Designing a minibinder against viral 30S ribosomal protein S21

Target sequence: MKYNAMIKRLQRRGLTKEDIAKVVAAKEKKAAENLAREAVYLGILNKERVHKYLAYEHRQLIKEGRRESCKQRKRRLRKEYLAKKRAA

Starting binder sequence: MSESLEELFEELREEAGDDPEAVALVEEMEGFAEEGRERSAYKVARRLFKHAERKFDESDDRETGRRAIRIFDKVVEVMLELVKEILEELEQ

Here is the predicted structure of the unmutated complex.
């Protein structure tokens, strides 16, 4: 059983069964809170992975010619603007 | 086992798809949760997270990488729900 050594020490000190149960419950609560902190941290880590992966995906699509880079887009939009002015 | 946790396991099994190791981990995790062994289920969730990390690092296509990320998200949701159930039991 988890906490056996601690329970025996507390029994030798004369704590009641009720008091020992409170100590065990407090340790169990702290352990569960630590699990929650771990899960929150992993969620934060995953958000960072998503951001990095999408940035990588964007660069690969540009490299493959399937997506326009920001520089290429700015050039195209300027060409379209100038063409419209000439046609007016 | 809560209805929220049941829904999460269904979604996680769908994301695990045709990856036999991931499916086995989801089934083991669900089994522990059904037995009321939330801490054991949480430990399996850690293993599934690590498995998804390896799949993500090894991925050579966009869909495999994105699927691993969806598994990360669902595993974290499962972990938080399991902790919620543990804390609720301690308050009784």

All structures here are computed, and every verdict on binding comes from a prediction rather than a measurement.

Trial 1. R37E reverses the charge of a binder loop residue that has no steady contact with the target. The substitution is predicted to be neutral, and the starting design remains the running best. Glutamate makes no steady contact either, which probably explains the indifference.

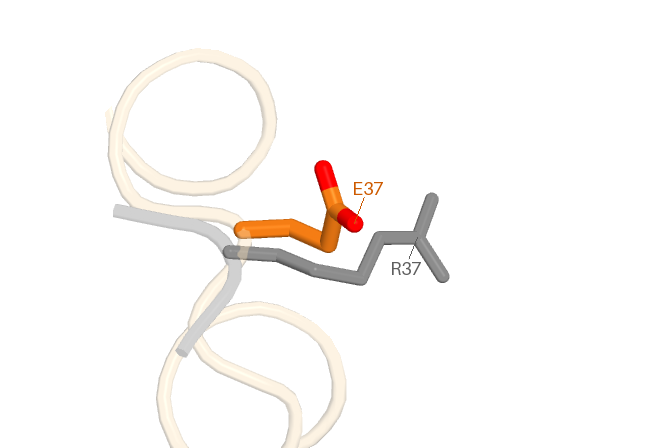
R37E, with no target residue near enough to draw, in the close-up colours of gray for the old side chain, orange for the new and blue for the target. Throughout, dashed lines are the polar contacts of just the one model drawn; the text counts only contacts that most of the models share.

Trial 2. R39K, F49L and R62Q are made together. In helix 3, binder R39 hydrogen-bonds to the backbone of target E28 but lies near the like charge of target K2, and F49 rests on target L42. In helix 4, R62 touches target Y53, E57 and L61 and forms a salt bridge with E64. The prediction is essentially unchanged, so the set is dropped. K39 and L49 make only faint contacts, while Q62 keeps target Y53 and E57 without the bridge, suggesting that the bridge is dispensable.

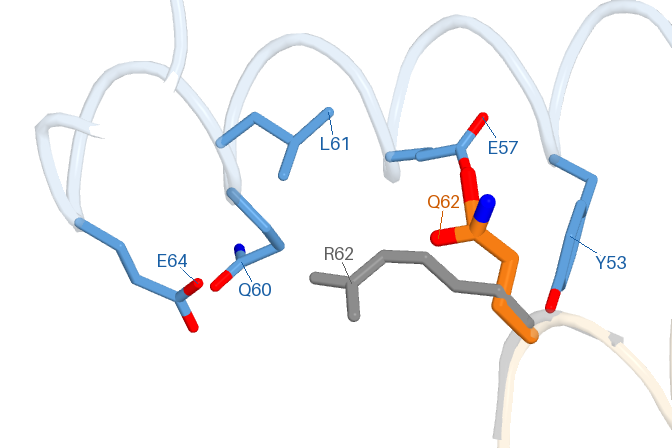
R62Q beside target Y53, E57, L61 and E64.

Trial 3. R46Y, F49L and L80V replace binder residues that respectively pair with target E38, rest on L42 and cover A39. The result is a large predicted loss. Y46 lies against target E38 without a salt bridge, L49 still reaches L42, and V80 only grazes A39. Binder Y42, M79 and V83 also lose contacts. Thinner hydrophobic packing may contribute, but no single substitution can be blamed.

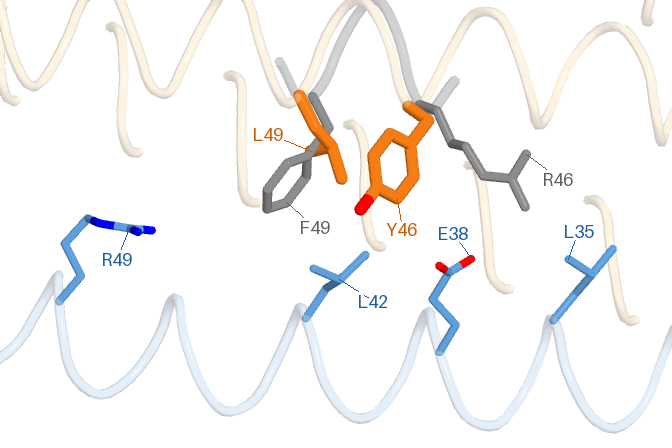
R46Y and F49L near target L35, E38, L42 and R49.

Trial 4. The substitutions are E53S, F56I and V76R. Binder E53 forms a salt bridge with target R49, F56 lies against target R49 and Y53, and V76 covers target L42 and G43. This variant underperforms badly in silico. S53 and I56 make only glancing contacts, and R76 shifts to target A39. Binder D57 picks up a bridge to target R49, but this probably cannot offset lost packing and a charge placed on a nonpolar patch.

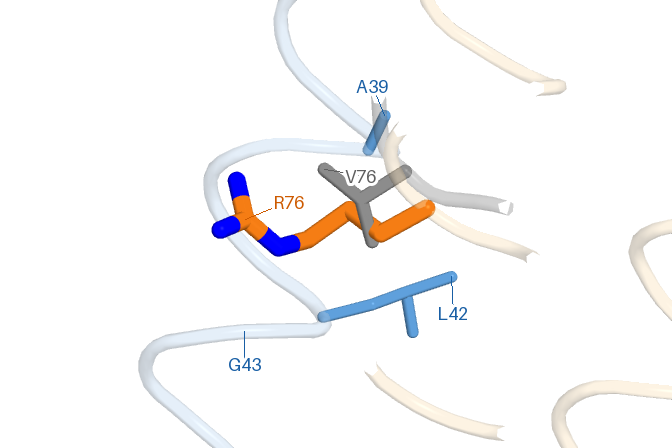
V76R near target A39, L42 and G43.

Trial 5. E53R and F56Y change the same two neighbours of target R49, while V83L enlarges a helix 4 residue seated on target A32, L35 and A36. The set is predicted to be strongly deleterious. No reliable bound arrangement emerges, so contacts cannot explain the result. Repulsion between binder R53 and target R49, or crowding by the leucine, is plausible.

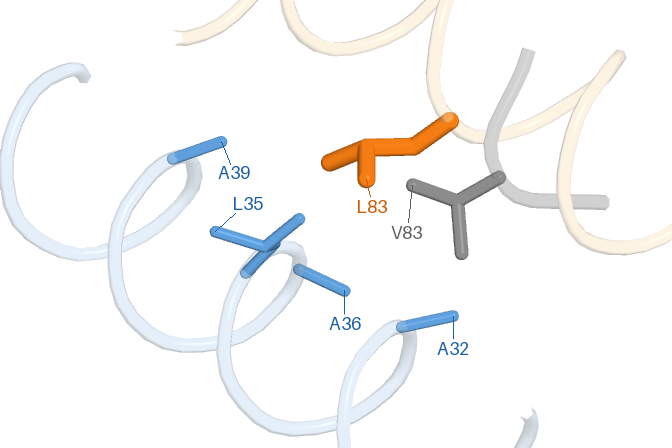
V83L near target A32, L35 and A36.

Trial 6. R39F, F49Y and I69L alter the binder's contacts with the target's E28 backbone, L42, and V50 and Y53, respectively. They bring a predicted gain and are carried forward in a new running best. F39 spreads across target E28, A31, A32 and L35, and the charge near target K2 is gone. Y49 keeps target L42 and adds hydrogen bonds to N46 and R49, while L69 extends its packing to target R49. Broader nonpolar coverage and the new hydroxyl could each help, though their shares are unknown.

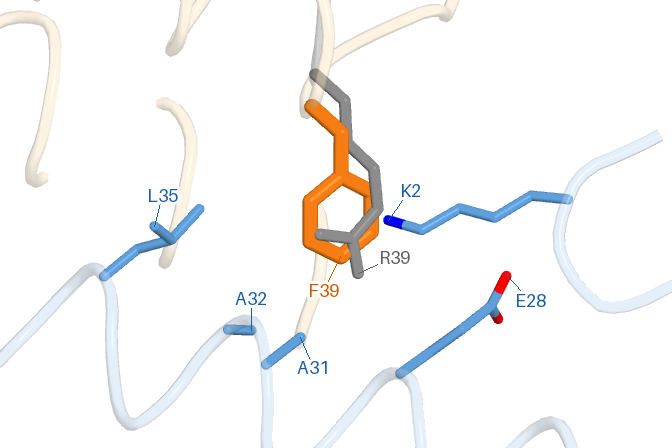
R39F among target K2, E28, A31, A32 and L35.

Trial 7. F72Q removes a helix 4 ring that lies against target N46 and R49. The variant performs about as well as the running best in silico and is not kept. Q72 hydrogen-bonds to target R49, while binder Y49 loses its bond to target N46. A polar contact can apparently stand in for ring packing here.

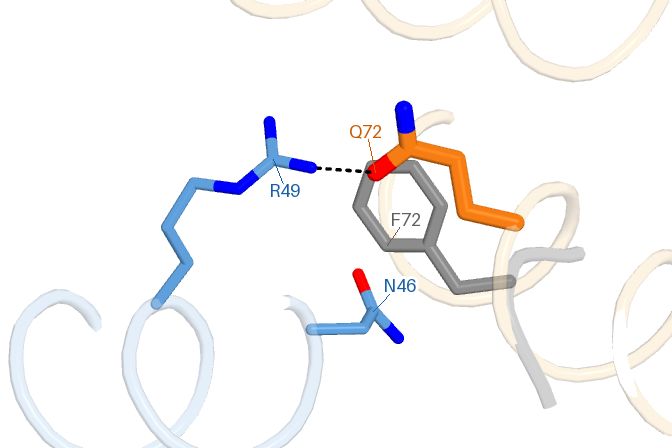
F72Q beside target N46 and R49.

Trial 8. F39W, R46I and R62N change the binder ring over target E28 to L35 and the arginines paired with target E38 and E64. A predicted loss follows. W39 keeps target A31, A32 and L35 but gives up E28, and binder I86 and L90 lose contacts nearby. Both salt bridges disappear, although N62 hydrogen-bonds to target Y53 and E57. The larger ring may unsettle the end of helix 4, but its effect is not isolated.

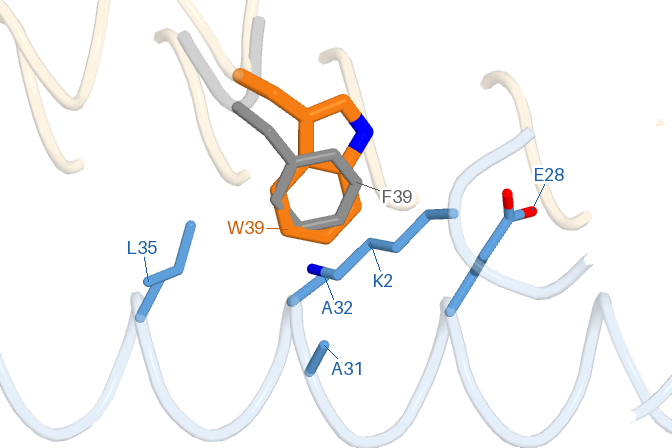
F39W near target E28, A31, A32 and L35.

Trial 9. R46T, D61A and R66K are combined. Binder R46 pairs with target E38, loop residue D61 brushes target Y53, and binder R66 touches target Y53 and pairs with E57. No clear predicted gain or loss results, and the running best stands. K66 preserves both contacts, A61 stays marginal, and T46 makes no steady contact. The bridge to target E38 thus seems optional, so its removal alone is unlikely to explain trials 3 and 8.

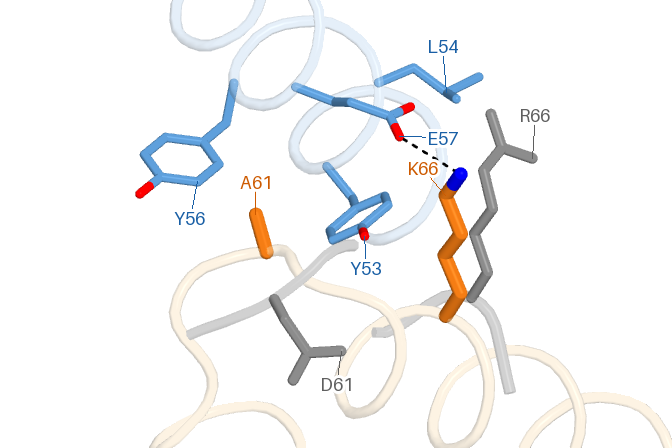
R66K and D61A near target Y53 and E57.

Trial 10. F39R and Y49F restore the starting residues, replacing the binder's ring over target E28 to L35 and its hydroxyl bonded to target N46 and R49. L80V shortens the side chain over target A39. The variant underperforms in silico. R39 holds only the target's E28 backbone, F49 packs without hydrogen bonds, and V80 scarcely reaches target A39. Binder M79 and V83 lose contacts as in trial 3, hinting that valine at 80 loosens the packing of helix 4.

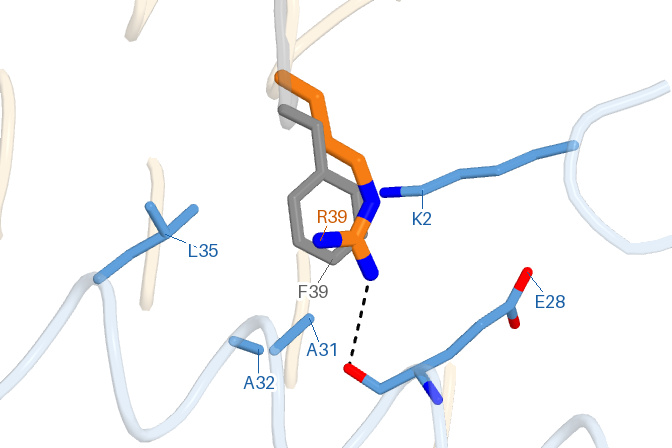
F39R near target K2, E28, A32 and L35.

Trial 11. F56Y adds a hydroxyl to the binder ring lying against target R49 and Y53. It is predicted to be neutral and is not adopted. Y56 stays on target R49 and hydrogen-bonds to its backbone, seemingly an even trade for the lost Y53 contact. This points to the other two substitutions in trial 5, although the background differs.

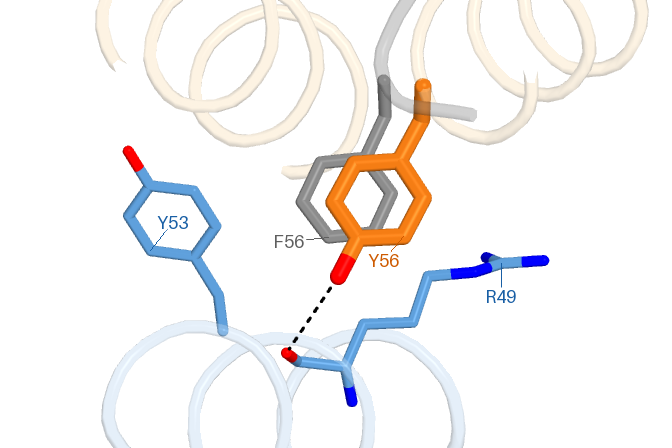
F56Y beside target R49 and Y53.

Trial 12. The substitutions are F39L, D61N and L69Q. Binder F39 covers target E28 to L35, D61 skims target Y53, and L69 sits against target R49, V50 and Y53. The predicted loss is large. L39 retains just a faint touch on target L35, Q69 keeps only V50, and binder R66, I86 and L90 lose packing. Since N61 is as peripheral as the aspartate was, the two weakened hydrophobic patches are the likelier cause.

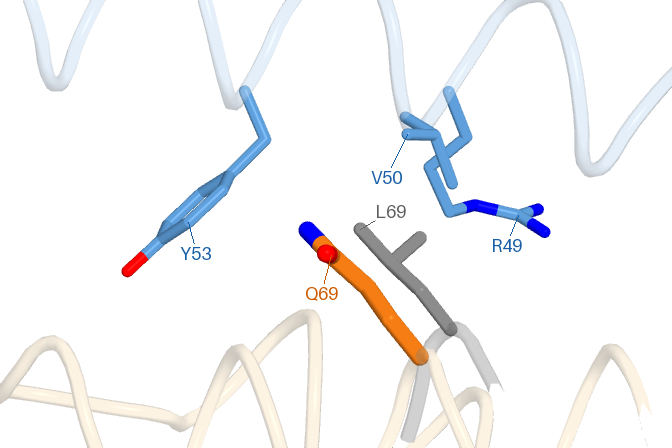
L69Q near target R49, V50 and Y53.

Trial 13. R62K, F72N and L90Y all fall in helix 4. Binder R62 contacts target Y53, E57 and E64, F72 meets N46 and R49, and L90 covers A25, E28 and K29. Predicted binding holds level, and the set is left behind. K62 pairs with target E57, N72 hardly touches N46, and Y90 keeps the leucine's contacts while hydrogen-bonding to E28. These positions appear tolerant, though gains and losses may cancel.

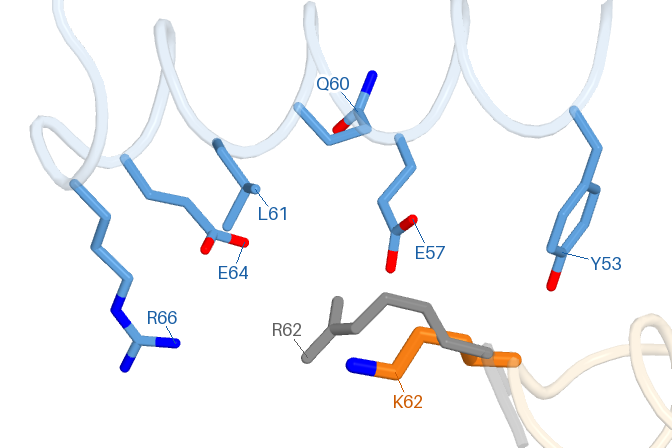
R62K near target Y53, E57, E64 and R66.

Trial 14. G65K adds a side chain in helix 4 where glycine only brushes target Y53. The substitution is predicted to be beneficial and joins the running best. K65 lies against target Y53, while binder R62 and R66 give up their contacts with that residue. Lysine's long hydrocarbon stem probably covers the ring well, and replacing glycine may also steady the helix.

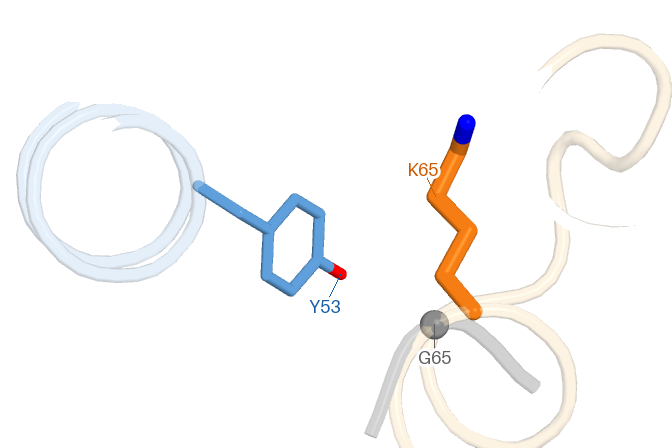
G65K beside target Y53.

Trial 15. Y42F, K55V and D73A come together. Binder Y42 both packs against and hydrogen-bonds to target L35 and E38, K55 has no steady partner, and D73 grazes target N46. The trio is neutral in silico and is not retained. F42 keeps the packing, V55 and A73 contribute little, and binder Y49 and F72 lose some contact with target N46. The ring at 42 appears to matter more than its hydroxyl.

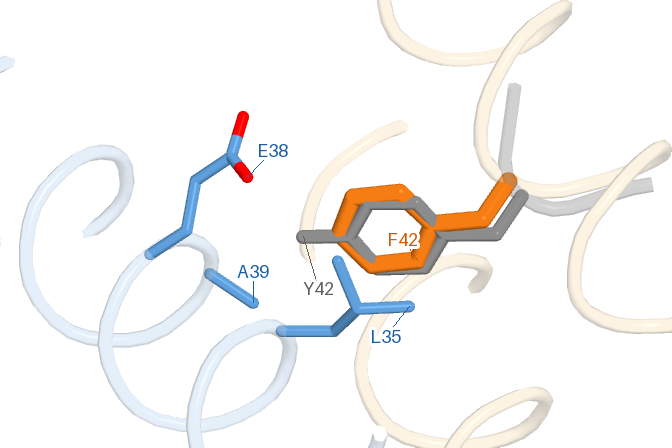
Y42F near target L35, E38 and A39.

Trial 16. F9I and V23L alter binder helices 1 and 2, away from the interface, and F72Q again replaces the ring against target N46 and R49. The prediction hardly moves, leaving the running best in place. I9 and L23 have no steady target contacts, and Q72 again hydrogen-bonds to target R49, consistent with trial 7.

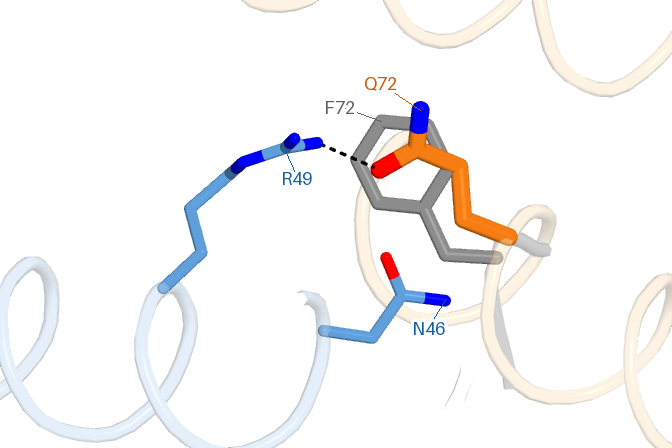
F72Q next to target N46 and R49.

Trial 17. E53R, F56M and R62F replace the binder's salt bridge to target R49, its ring against R49 and Y53, and its arginine contacting E57 and E64. The combination is predicted to be deleterious. R53 finds no steady partner, M56 keeps only target R49, and F62 rests on target E57, Q60 and L61. Losing the acid opposite target R49 is a likely contributor, though every trial that removes it also changes position 56.

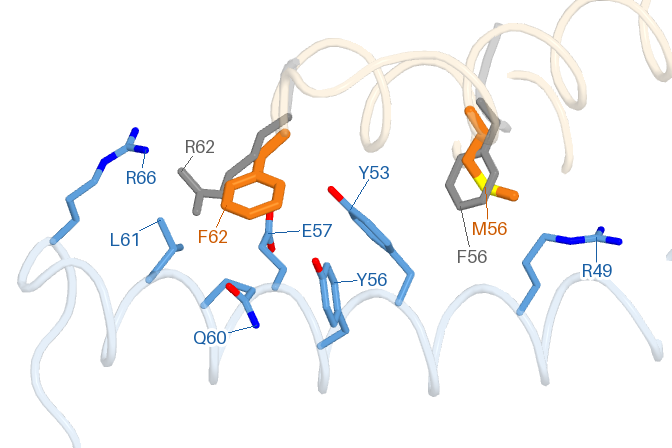
R62F and F56M near target R49, Y53, E57, Q60 and L61.

The overall best is the design from trial 14, carrying R39F, F49Y, G65K and I69L. It far outperforms the starting design in silico, and its interface is predicted with confidence.

Final binder sequence: MSESLEELFEELREEAGDDPEAVALVEEMEGFAEEGREFSAYKVARRLYKHAERKFDESDDRETKRRALRIFDKVVEVMLELVKEILEELEQ

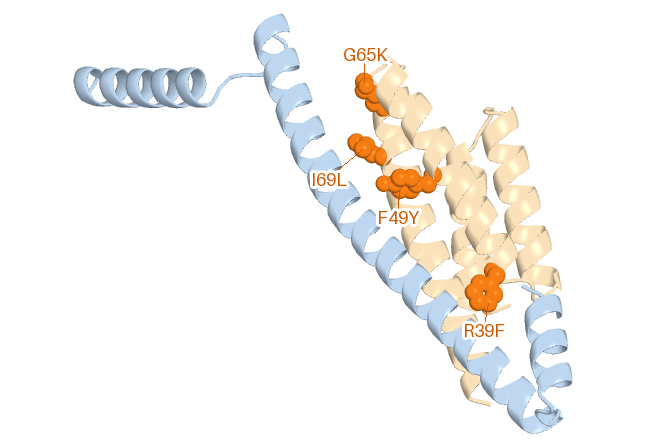
The final complex, with the target pale blue, the binder pale orange and side chains that differ from the start as orange spheres.

The predictions favor a continuous, largely hydrophobic face on binder helices 3 and 4. At one end, phenylalanine at 39 and an aromatic ring at 42 cover the target from E28 to E38. Binder V76, M79, L80 and V83 follow the target's nonpolar strip from A32 to G43, with tyrosine at 49 reaching target L42 and N46. Around target R49, V50 and Y53, the favored binder residues are glutamate at 53, an aromatic at 56, lysine at 65 and leucine at 69. A positive side chain at binder 66 pairs with target E57. Binder positions 46, 62, 72 and 90 accept some alternatives, but none brings a predicted gain.

The changes to avoid are tryptophan, leucine or a return to arginine at binder 39, loss of the acid at 53, glutamine at 69, arginine at 76, valine at 80 and leucine at 83. Each appears only alongside other substitutions, so these cautions are inferences, and only G65K shows a predicted gain on its own.